# Fitting an antibody to a charged surface on Cas2

Burying a charged side chain costs it its water, and a binder has to repay that cost with well-placed hydrogen bonds or opposite charges. This site on the CRISPR-associated endoribonuclease Cas2 posed the problem with both signs, because loops rich in aspartate and glutamate lay beside helices bearing lysine and arginine.

The Cas2 sequence: MTTGLLFSAKQFCLVSYDVVEDRARLRIMKLLKAHGFRVQKSVFECILSEAQIANLGKRLAKLIDEETDSVRIYRLCGECRGRVEVLGSGEVSEIPLVTVV

The starting antibody Fv: VH: QVQLVQSGAEVKKPGSSVKVSCKASGYTFNRYAISWVRQAPGQGLEYLGYINLVHDTANYNDKFKGRVTITADKSTSTAYMELSSLRSEDTAVYYCARSSDTELRGSTDVWGQGTMVTVSS VL: DVVMTQSPLSLPVTLGQPASISCRSSQSPSSIFASYSVYWFQQRPGQSPRRLIYKADDRASGVPDRFSGSGSGTDFTLKISRVEAEDVGVYYCMQRLQGKATFGQGTKLEIK

Structure prediction before any mutation:
Amino acid sequence: MTTGLLFSAKQFCLVSYDVVEDRARLRIMKLLKAHGFRVQKSVFECILSEAQIANLGKRLAKLIDEETDSVRIYRLCGECRGRVEVLGSGEVSEIPLVTVV
Amino acid sequence: QVQLVQSGAEVKKPGSSVKVSCKASGYTFNRYAISWVRQAPGQGLEYLGYINLVHDTANYNDKFKGRVTITADKSTSTAYMELSSLRSEDTAVYYCARSSDTELRGSTDVWGQGTMVTVSS
Amino acid sequence: DVVMTQSPLSLPVTLGQPASISCRSSQSPSSIFASYSVYWFQQRPGQSPRRLIYKADDRASGVPDRFSGSGSGTDFTLKISRVEAEDVGVYYCMQRLQGKATFGQGTKLEIK
Repeated sequence: MTTGLLFSAKQFCLVSYDVVEDRARLRIMKLLKAHGFRVQKSVFECILSEAQIANLGKRLAKLIDEETDSVRIYRLCGECRGRVEVLGSGEVSEIPLVTVV
Repeated sequence: QVQLVQSGAEVKKPGSSVKVSCKASGYTFNRYAISWVRQAPGQGLEYLGYINLVHDTANYNDKFKGRVTITADKSTSTAYMELSSLRSEDTAVYYCARSSDTELRGSTDVWGQGTMVTVSS
Repeated sequence: DVVMTQSPLSLPVTLGQPASISCRSSQSPSSIFASYSVYWFQQRPGQSPRRLIYKADDRASGVPDRFSGSGSGTDFTLKISRVEAEDVGVYYCMQRLQGKATFGQGTKLEIK
């Protein structure tokens, strides 16, 4: 069983959405802006704990029509995040680390 | 007024196919999905699948082993359900339905009147 | 395939009394987010079905507030706080898992 730091640690998440109804899409955008950075029109980079991922996913699921809409939450490991390349403008969000002095 | 109007009753022989139509009116057809559900006489509801008209994708109940095809014609706002290799147990009322499952899109569903399909020798 | 098992299958109720219908799924109809794609439908005699509850506990527009849904994991419940004569009919639960939907076998509610 993993001890406490794993459950408090933040994880890089890429969140993309495709939502038909304009008001639902706006609510999703505002919700995600409270948790991360908008990197493309419907794509956010979020640095989240497990508890935040669970709560965010529950709130997102209530906002979508399951027959026409989707939200994808990609949890990237540190190595995988390190391989993200940006063509064009923008940067990849950084996960805060504990600094040892 | 949102309506779904289905084609009339059909009598079919085993081994043939049936194609039921569902004409939508009163809303923007290509912003919703259309689901298909059937009900054999005296029995419960059985889900067949749906078509997502935003992305032109369909999803099917595996029970039908590729016998069901759900399509749509956006120019006539009409969805279709085709069931092939008919068997007597396919005798049922077939319904189309439009629904959304968020308050913001209106959480009230709309159902067609049903189409009786009878399969007999 | 996911199986939805309703209990009871026949439910005689006295007018004005509460009613409760249970639905158990063979697999949880949820992602890791504890959000459940479970729906409840009512079919009155001779009518097309209508949705009462979506996403386990959200009441559809126009559905009286005496109807409520609840549940988690594999166990879900539809409650009617005070049964009225118009509530006669068959009630179905439905789940959707990865786009695949399955109905329960139905519960016939009758006034005794």

All structures and outcomes here came from computation, not from measurement. Numbering is sequential along each chain and follows no antibody convention. Antibody residues are marked heavy-chain or light-chain, and unmarked residues belong to Cas2. Each mutant was made from the best design so far and compared with it, and only improvements were carried forward.

## The acidic loop and its flanks

The first mutant combined heavy-chain D101P and L104D in CDR-H3. The original aspartate lay close to the like charges of Asp65 and Glu66 and hydrogen-bonded to the Glu66 backbone, while the leucine rested against Arg23, Ala24 and Arg27. Predicted affinity sank far below that of the starting design. No reliable complex emerged, so the cause was uncertain: proline may have distorted the loop, or shortening and charging the leucine site may have cost packing.

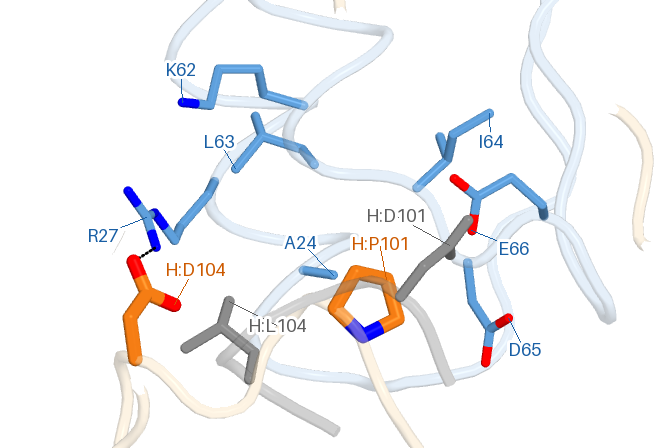
Heavy-chain D101P and L104D are shown near Ala24, Arg27, Asp65 and Glu66, with old side chains gray, new ones orange and Cas2 residues blue. Each close-up shows one of several predicted models, with close polar atoms joined by dashes; the text counts only contacts that most of the models share.

Heavy-chain N52H was paired with light-chain D57R. The asparagine had bonded to the Glu67 backbone and touched Thr68, and the aspartate had formed a salt bridge with Lys62. This mutant was a weaker predicted binder than the best design so far. It could not be placed with confidence, though arginine facing Lys62 would plausibly turn attraction into repulsion.

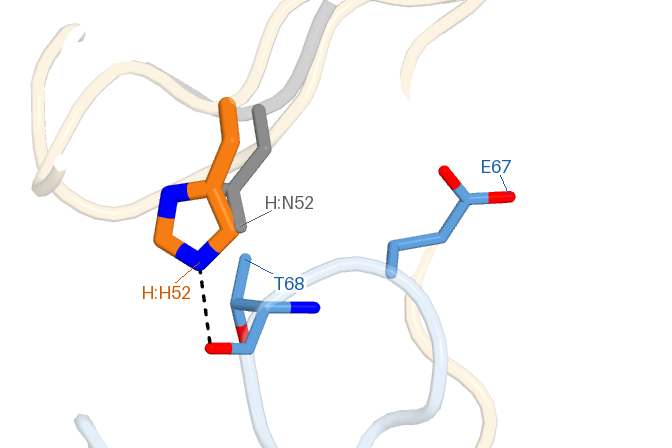
Heavy-chain N52H is shown beside Glu67 and Thr68.

Heavy-chain R105K came with light-chain K55E. The arginine had paired with Asp65, bonded to Thr68 and lain against Val20 and Glu21. The light-chain lysine had touched Lys62 and Glu66 and bonded to the backbone of Ala61 and Ile64. Together the mutations were predicted to disfavor complex formation. The geometry was unresolved, but glutamate cannot donate hydrogen bonds to backbone carbonyls, and lysine lacks arginine's broad array of donors.

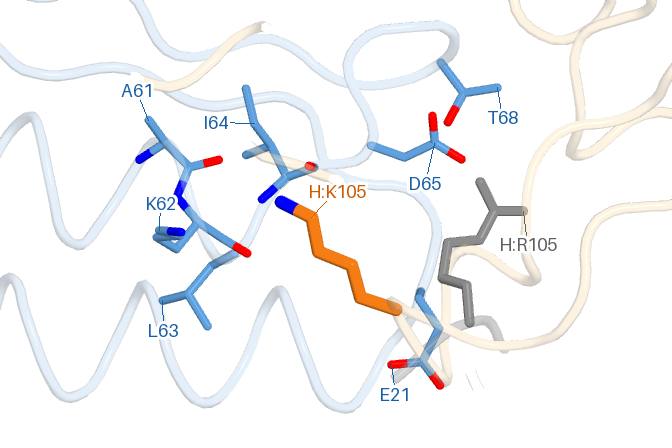
Heavy-chain R105K, laid onto the earlier design's pose, is shown near Glu21, Asp65 and Thr68.

Heavy-chain Y32N replaced a tyrosine that only grazed Thr68, while light-chain K55Y replaced the same backbone-binding lysine. Computed affinity fell far below that of the best design so far. No dependable structure was available to separate the two effects, although losing a positive charge near Glu66 may have contributed.

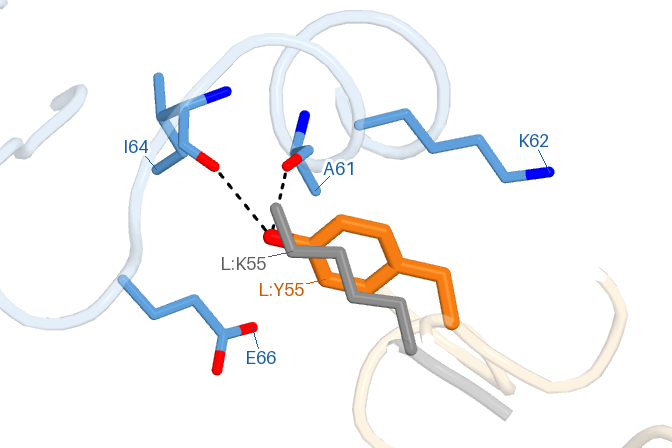
Light-chain K55Y is shown with Ala61, Lys62, Ile64 and Glu66.

Heavy-chain A33L and S35N changed two CDR-H1 neighbors of Glu67, an alanine that touched it and a serine that hydrogen-bonded to it. The result was a weaker binder in the prediction. Leucine still touched Glu67, but asparagine found no steady partner, heavy-chain Tyr50 left Glu67, and heavy-chain His55 lost its bond to Asp18. The larger side chains probably crowded the space around the glutamate.

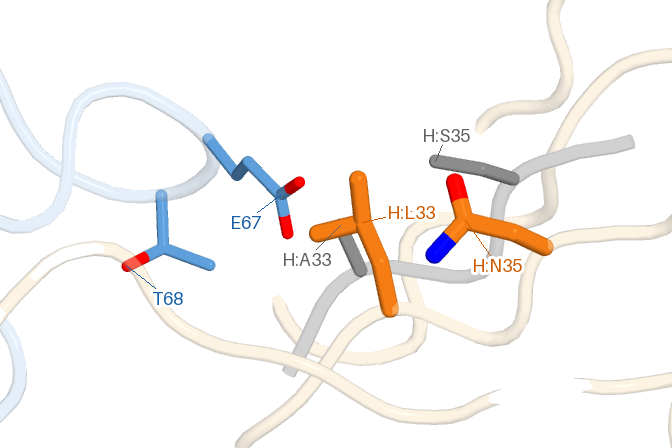
Heavy-chain A33L and S35N are shown beside Glu67 and Thr68.

Heavy-chain R105E, made alone, reversed the charge of the residue paired with Asp65. It was predicted to disfavor complex formation strongly. No trustworthy binding mode was found, but placing a carboxylate between Glu21 and Asp65, with heavy-chain Asp101 nearby, probably concentrated too much negative charge.

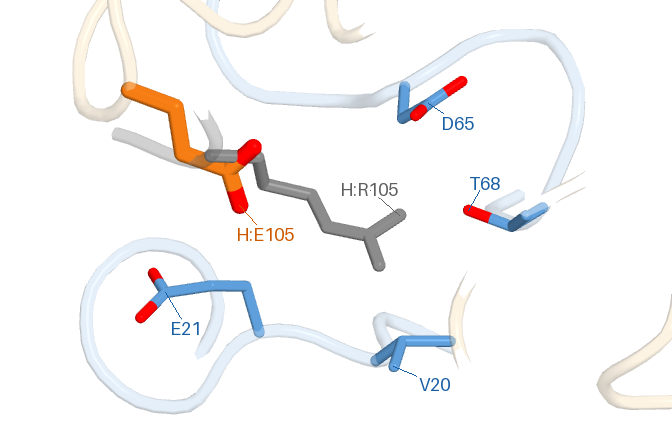
Heavy-chain R105E is shown among Val20, Glu21, Asp65 and Thr68.

## The Lys58 to Lys62 helix and the loop beyond it

Light-chain S35F replaced a CDR-L1 serine that only brushed Lys58 and Ala61. Predicted affinity rose above that of the best design so far, and the mutation was carried forward. The phenylalanine itself made no steady contact with Cas2. However, light-chain Ile32 now reached Ile53 and light-chain Phe33 reached Leu60 and Val71, while heavy-chain Ser99 lost its bond to Glu67. The benefit was probably indirect, with the loop settling so that its other hydrophobic residues fitted better.

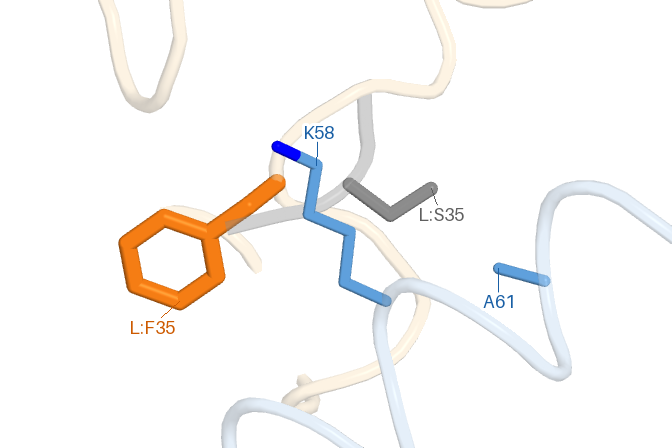
Light-chain S35F is shown near Lys58 and Ala61.

On this new background, heavy-chain A33H enlarged the alanine lying against Glu67. The mutant was a far weaker predicted binder. Histidine gained a hydrogen bond to Glu67, but heavy-chain Ser35 lost its own, and heavy-chain Arg31 let go of Val20. As with leucine, added bulk here seemed to disturb the surrounding contacts, at a cost that the new bond could not repay.

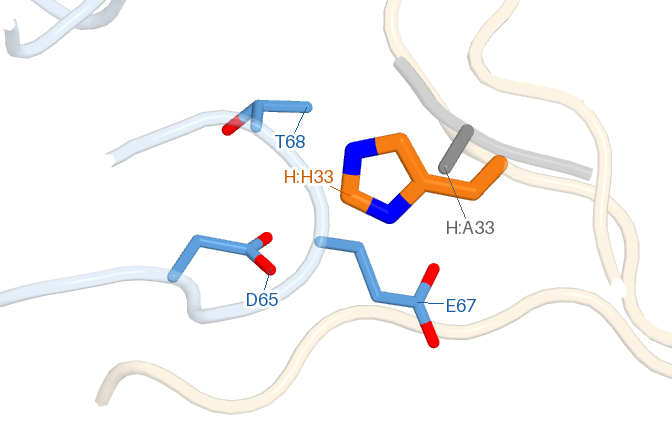
Heavy-chain A33H is shown with Asp65, Glu67 and Thr68.

Heavy-chain S100K accompanied light-chain K55N. The serine had scarcely reached Asp65, whereas the lysine now formed a salt bridge with Glu66 as well as contacting Ala61 and Lys62. The pair was expected to disfavor complex formation. Asparagine kept only the bond to the Ala61 backbone, and the new lysine merely skimmed Glu21 and Asp65. Charge added loosely in one place apparently did not replace a salt bridge in another.

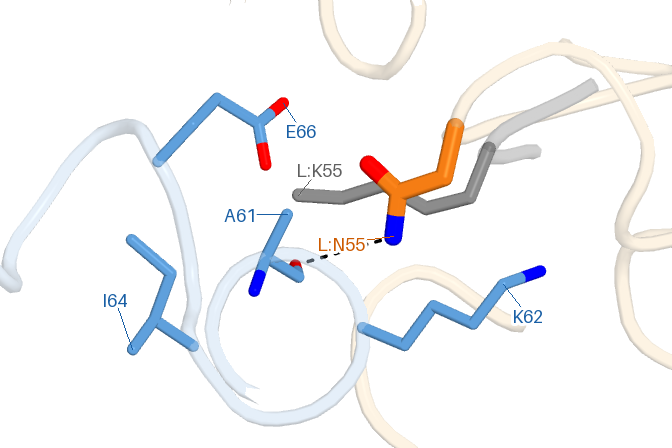
Light-chain K55N is shown with Ala61, Lys62, Ile64 and Glu66.

Heavy-chain S100R and light-chain K55A changed the same serine near Asp65 and lysine at Glu66. Modelled affinity dropped below that of the best design so far. Arginine lay against Glu21 and Asp65 without a salt bridge, alanine touched only Lys62, and heavy-chain Asp101 lost its bond to Glu66. Every mutant lacking light-chain Lys55 had fared worse, which suggested that it mattered, although each also carried a second mutation.

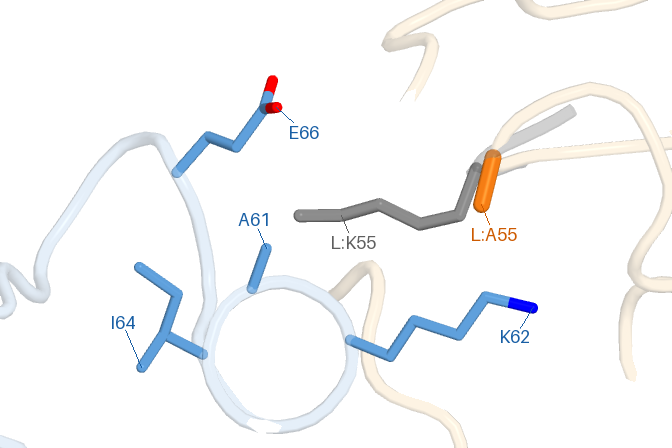
Light-chain K55A is shown beside Ala61, Lys62, Ile64 and Glu66.

## CDR-H3 between Glu21 and Asp65

Heavy-chain D101R and R105E exchanged the charges of the aspartate near Asp65 and Glu66 and the arginine paired with Asp65. In the prediction, this binder was comparable to the best design so far. The new arginine took over the old one's contacts with Val20, Glu21, Asp65 and Thr68, while the glutamate sat near Glu21. Heavy-chain R105E alone had been very costly on the earlier background, so this patch seemed to need an arginine but to accept it from either position.

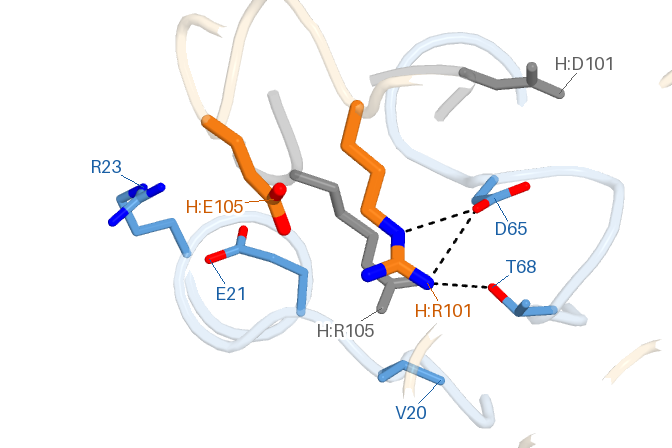
Heavy-chain D101R and R105E are shown near Val20, Glu21, Asp65 and Thr68, with the old binder laid onto the new pose.

Heavy-chain D101H removed only the aspartate that sat by Asp65 and bonded to the Glu66 backbone. It was predicted to leave complex formation about unchanged. Histidine touched Asp65 and Glu67 but lacked the backbone bond, so relief from repulsion may have balanced that loss.

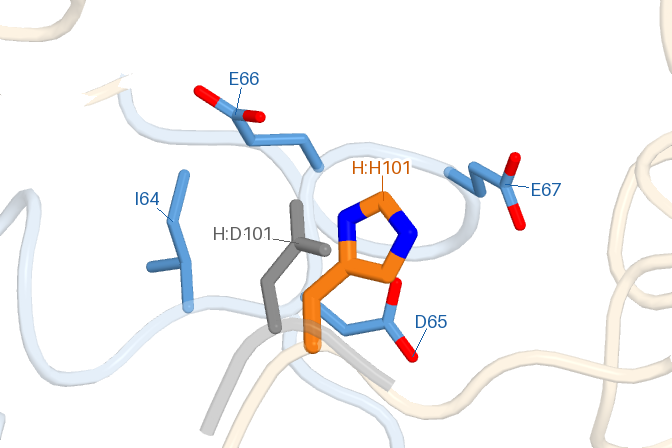
Heavy-chain D101H is shown with Ile64, Asp65, Glu66 and Glu67.

Heavy-chain D101R and L104T changed that aspartate and the leucine resting on Arg23, Ala24 and Arg27. Predicted affinity stayed about level with the best design so far. Arginine again paired with Asp65, threonine bonded to Glu21, and heavy-chain Glu103 gained a salt bridge with Arg27. Heavy-chain Thr102, however, came away from Leu63 and Ile64, so the polar gains may only have offset lost packing.

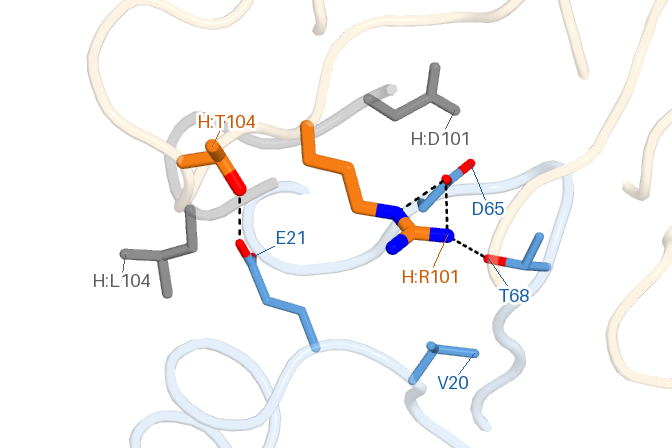
Heavy-chain D101R and L104T are shown near Val20, Glu21, Asp65 and Thr68, with the old binder superimposed on the new pose.

## Around Val20, Glu67 and the Arg23 helix

Heavy-chain V54R and L104H replaced a valine against Val20 and Thr68 and the leucine on the Arg23 helix. This gave a far weaker computed binder. Arginine formed a salt bridge with Asp18 and bonded to the Thr68 backbone, but histidine hardly reached Arg27, and packing was lost elsewhere at Val20, Ile53 and Thr68. A poorer fit probably outweighed the new polar contacts, though neither mutation could be blamed alone.

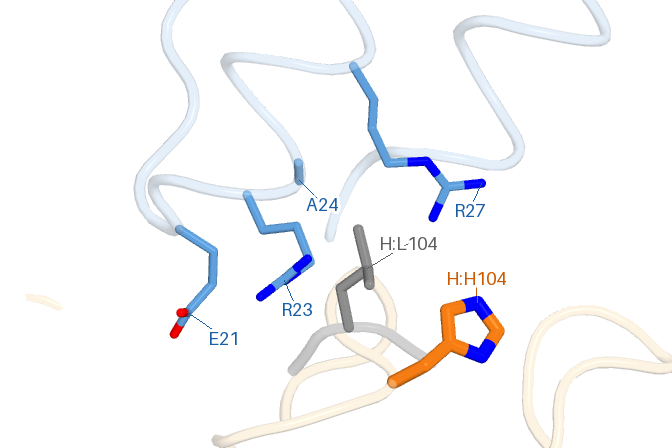
Heavy-chain L104H is shown with Glu21, Arg23, Ala24 and Arg27.

Heavy-chain D101N neutralized the aspartate beside Asp65, and light-chain R96F removed an arginine salt-bridged to Glu67. The modelled effect on complex formation was about neutral. Asparagine stayed against Asp65, and phenylalanine preserved the packing against Glu66 and Glu67. Either the salt bridge contributed little, or removing a nearby negative charge compensated for its loss.

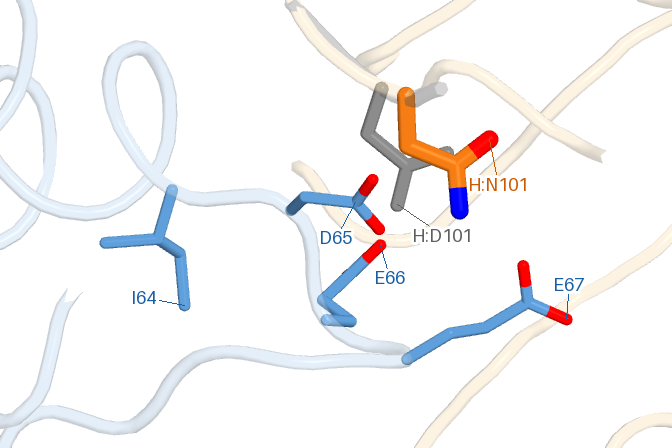
Heavy-chain D101N is shown beside Ile64, Asp65, Glu66 and Glu67.

Heavy-chain R31K and Y50F changed an arginine bonded to the Val20 backbone and a tyrosine lying against Glu67. Expected affinity remained near that of the best design so far. Lysine made only glancing contact with Val20 and Thr68, while phenylalanine kept the ring against Glu67. Neither the arginine's bond nor the tyrosine's hydroxyl appeared essential.

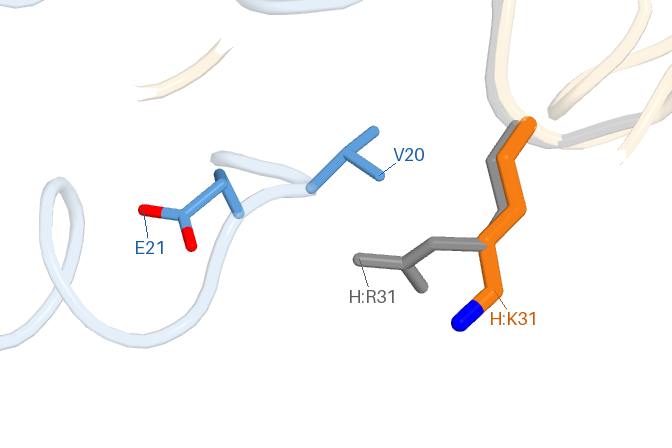
Heavy-chain R31K is shown near Val20 and Glu21.

Heavy-chain N52K replaced the asparagine that bonded to the Glu67 backbone and touched Thr68. The mutant was a weaker predicted binder. Lysine still touched Thr68 but lost the bond, and heavy-chain Tyr47 and Tyr50 both lost contact with Glu67. Consistent with the earlier histidine mutant, a short amide seemed to suit this spot better than a larger side chain.

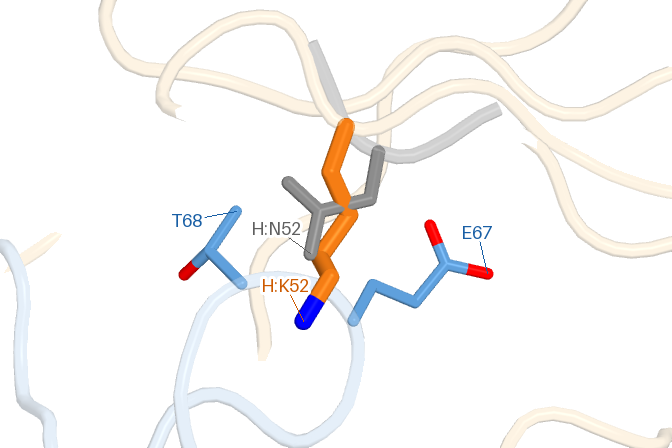
Heavy-chain N52K is shown with Glu67 and Thr68.

Heavy-chain S99L and L104F replaced a serine now only marginally touching Asp65 and Glu67, and the leucine on Arg23, Ala24 and Arg27. The pair was predicted to favor complex formation, and both were kept. Phenylalanine lay against Arg23, Ala24 and Leu63, and the backbones of heavy-chain Leu99 and Ser100 bonded to Glu67, although heavy-chain Tyr47 lost its bond there. Heavy-chain Arg31 traded its Val20 backbone bond for a salt bridge with Glu21. The gain could have come from the ring's packing, a better-seated loop, or both.

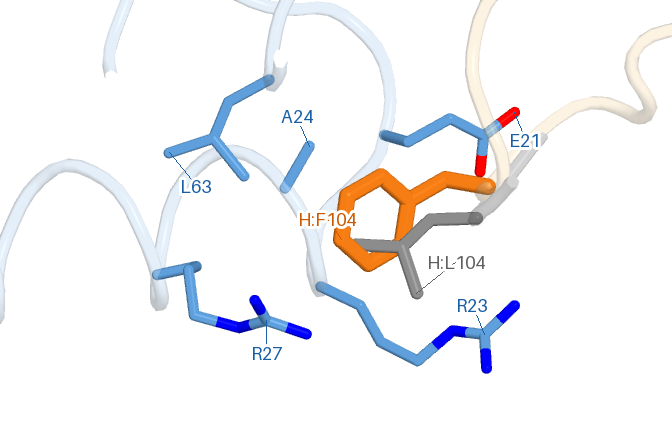
Heavy-chain L104F is shown among Glu21, Arg23, Ala24, Arg27 and Leu63.

## The whole interface

The best design overall carried light-chain S35F with heavy-chain S99L and L104F. It was predicted to bind far better than the starting antibody, with moderate confidence in the modelled interface.

Its sequence: VH: QVQLVQSGAEVKKPGSSVKVSCKASGYTFNRYAISWVRQAPGQGLEYLGYINLVHDTANYNDKFKGRVTITADKSTSTAYMELSSLRSEDTAVYYCARLSDTEFRGSTDVWGQGTMVTVSS VL: DVVMTQSPLSLPVTLGQPASISCRSSQSPSSIFAFYSVYWFQQRPGQSPRRLIYKADDRASGVPDRFSGSGSGTDFTLKISRVEAEDVGVYYCMQRLQGKATFGQGTKLEIK

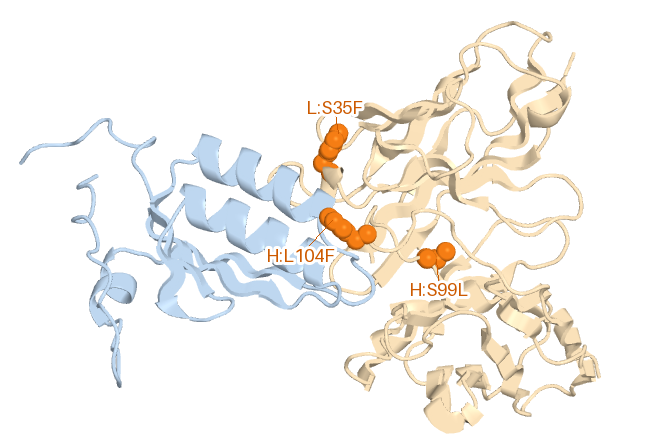
The whole final complex is shown with Cas2 pale blue, the antibody pale orange and the side chains changed from the start as orange spheres.

The predictions favored a binder that surrounded the acidic loop with precisely placed partners. Asp65 was best met by an arginine, from heavy-chain position 105 or 101. Glu66 was held by light-chain Lys55 together with light-chain Ser37 and Tyr39, and Lys62 by light-chain Asp57 and Asp58. Glu67 suited compact neighbors, namely heavy-chain Ala33, Ser35 and Asn52, with an aromatic ring at heavy-chain position 50.

Around this polar center, the predictions favored larger hydrophobic residues: phenylalanine at light-chain position 35, and leucine and phenylalanine together at heavy-chain positions 99 and 104. They disfavored added bulk at heavy-chain positions 33 and 52, an uncompensated acid facing Glu21 and Asp65, and the combinations that removed light-chain Lys55 or put aspartate or histidine at heavy-chain position 104. Acidic as these loops were, no mutant that added positive charge improved predicted binding.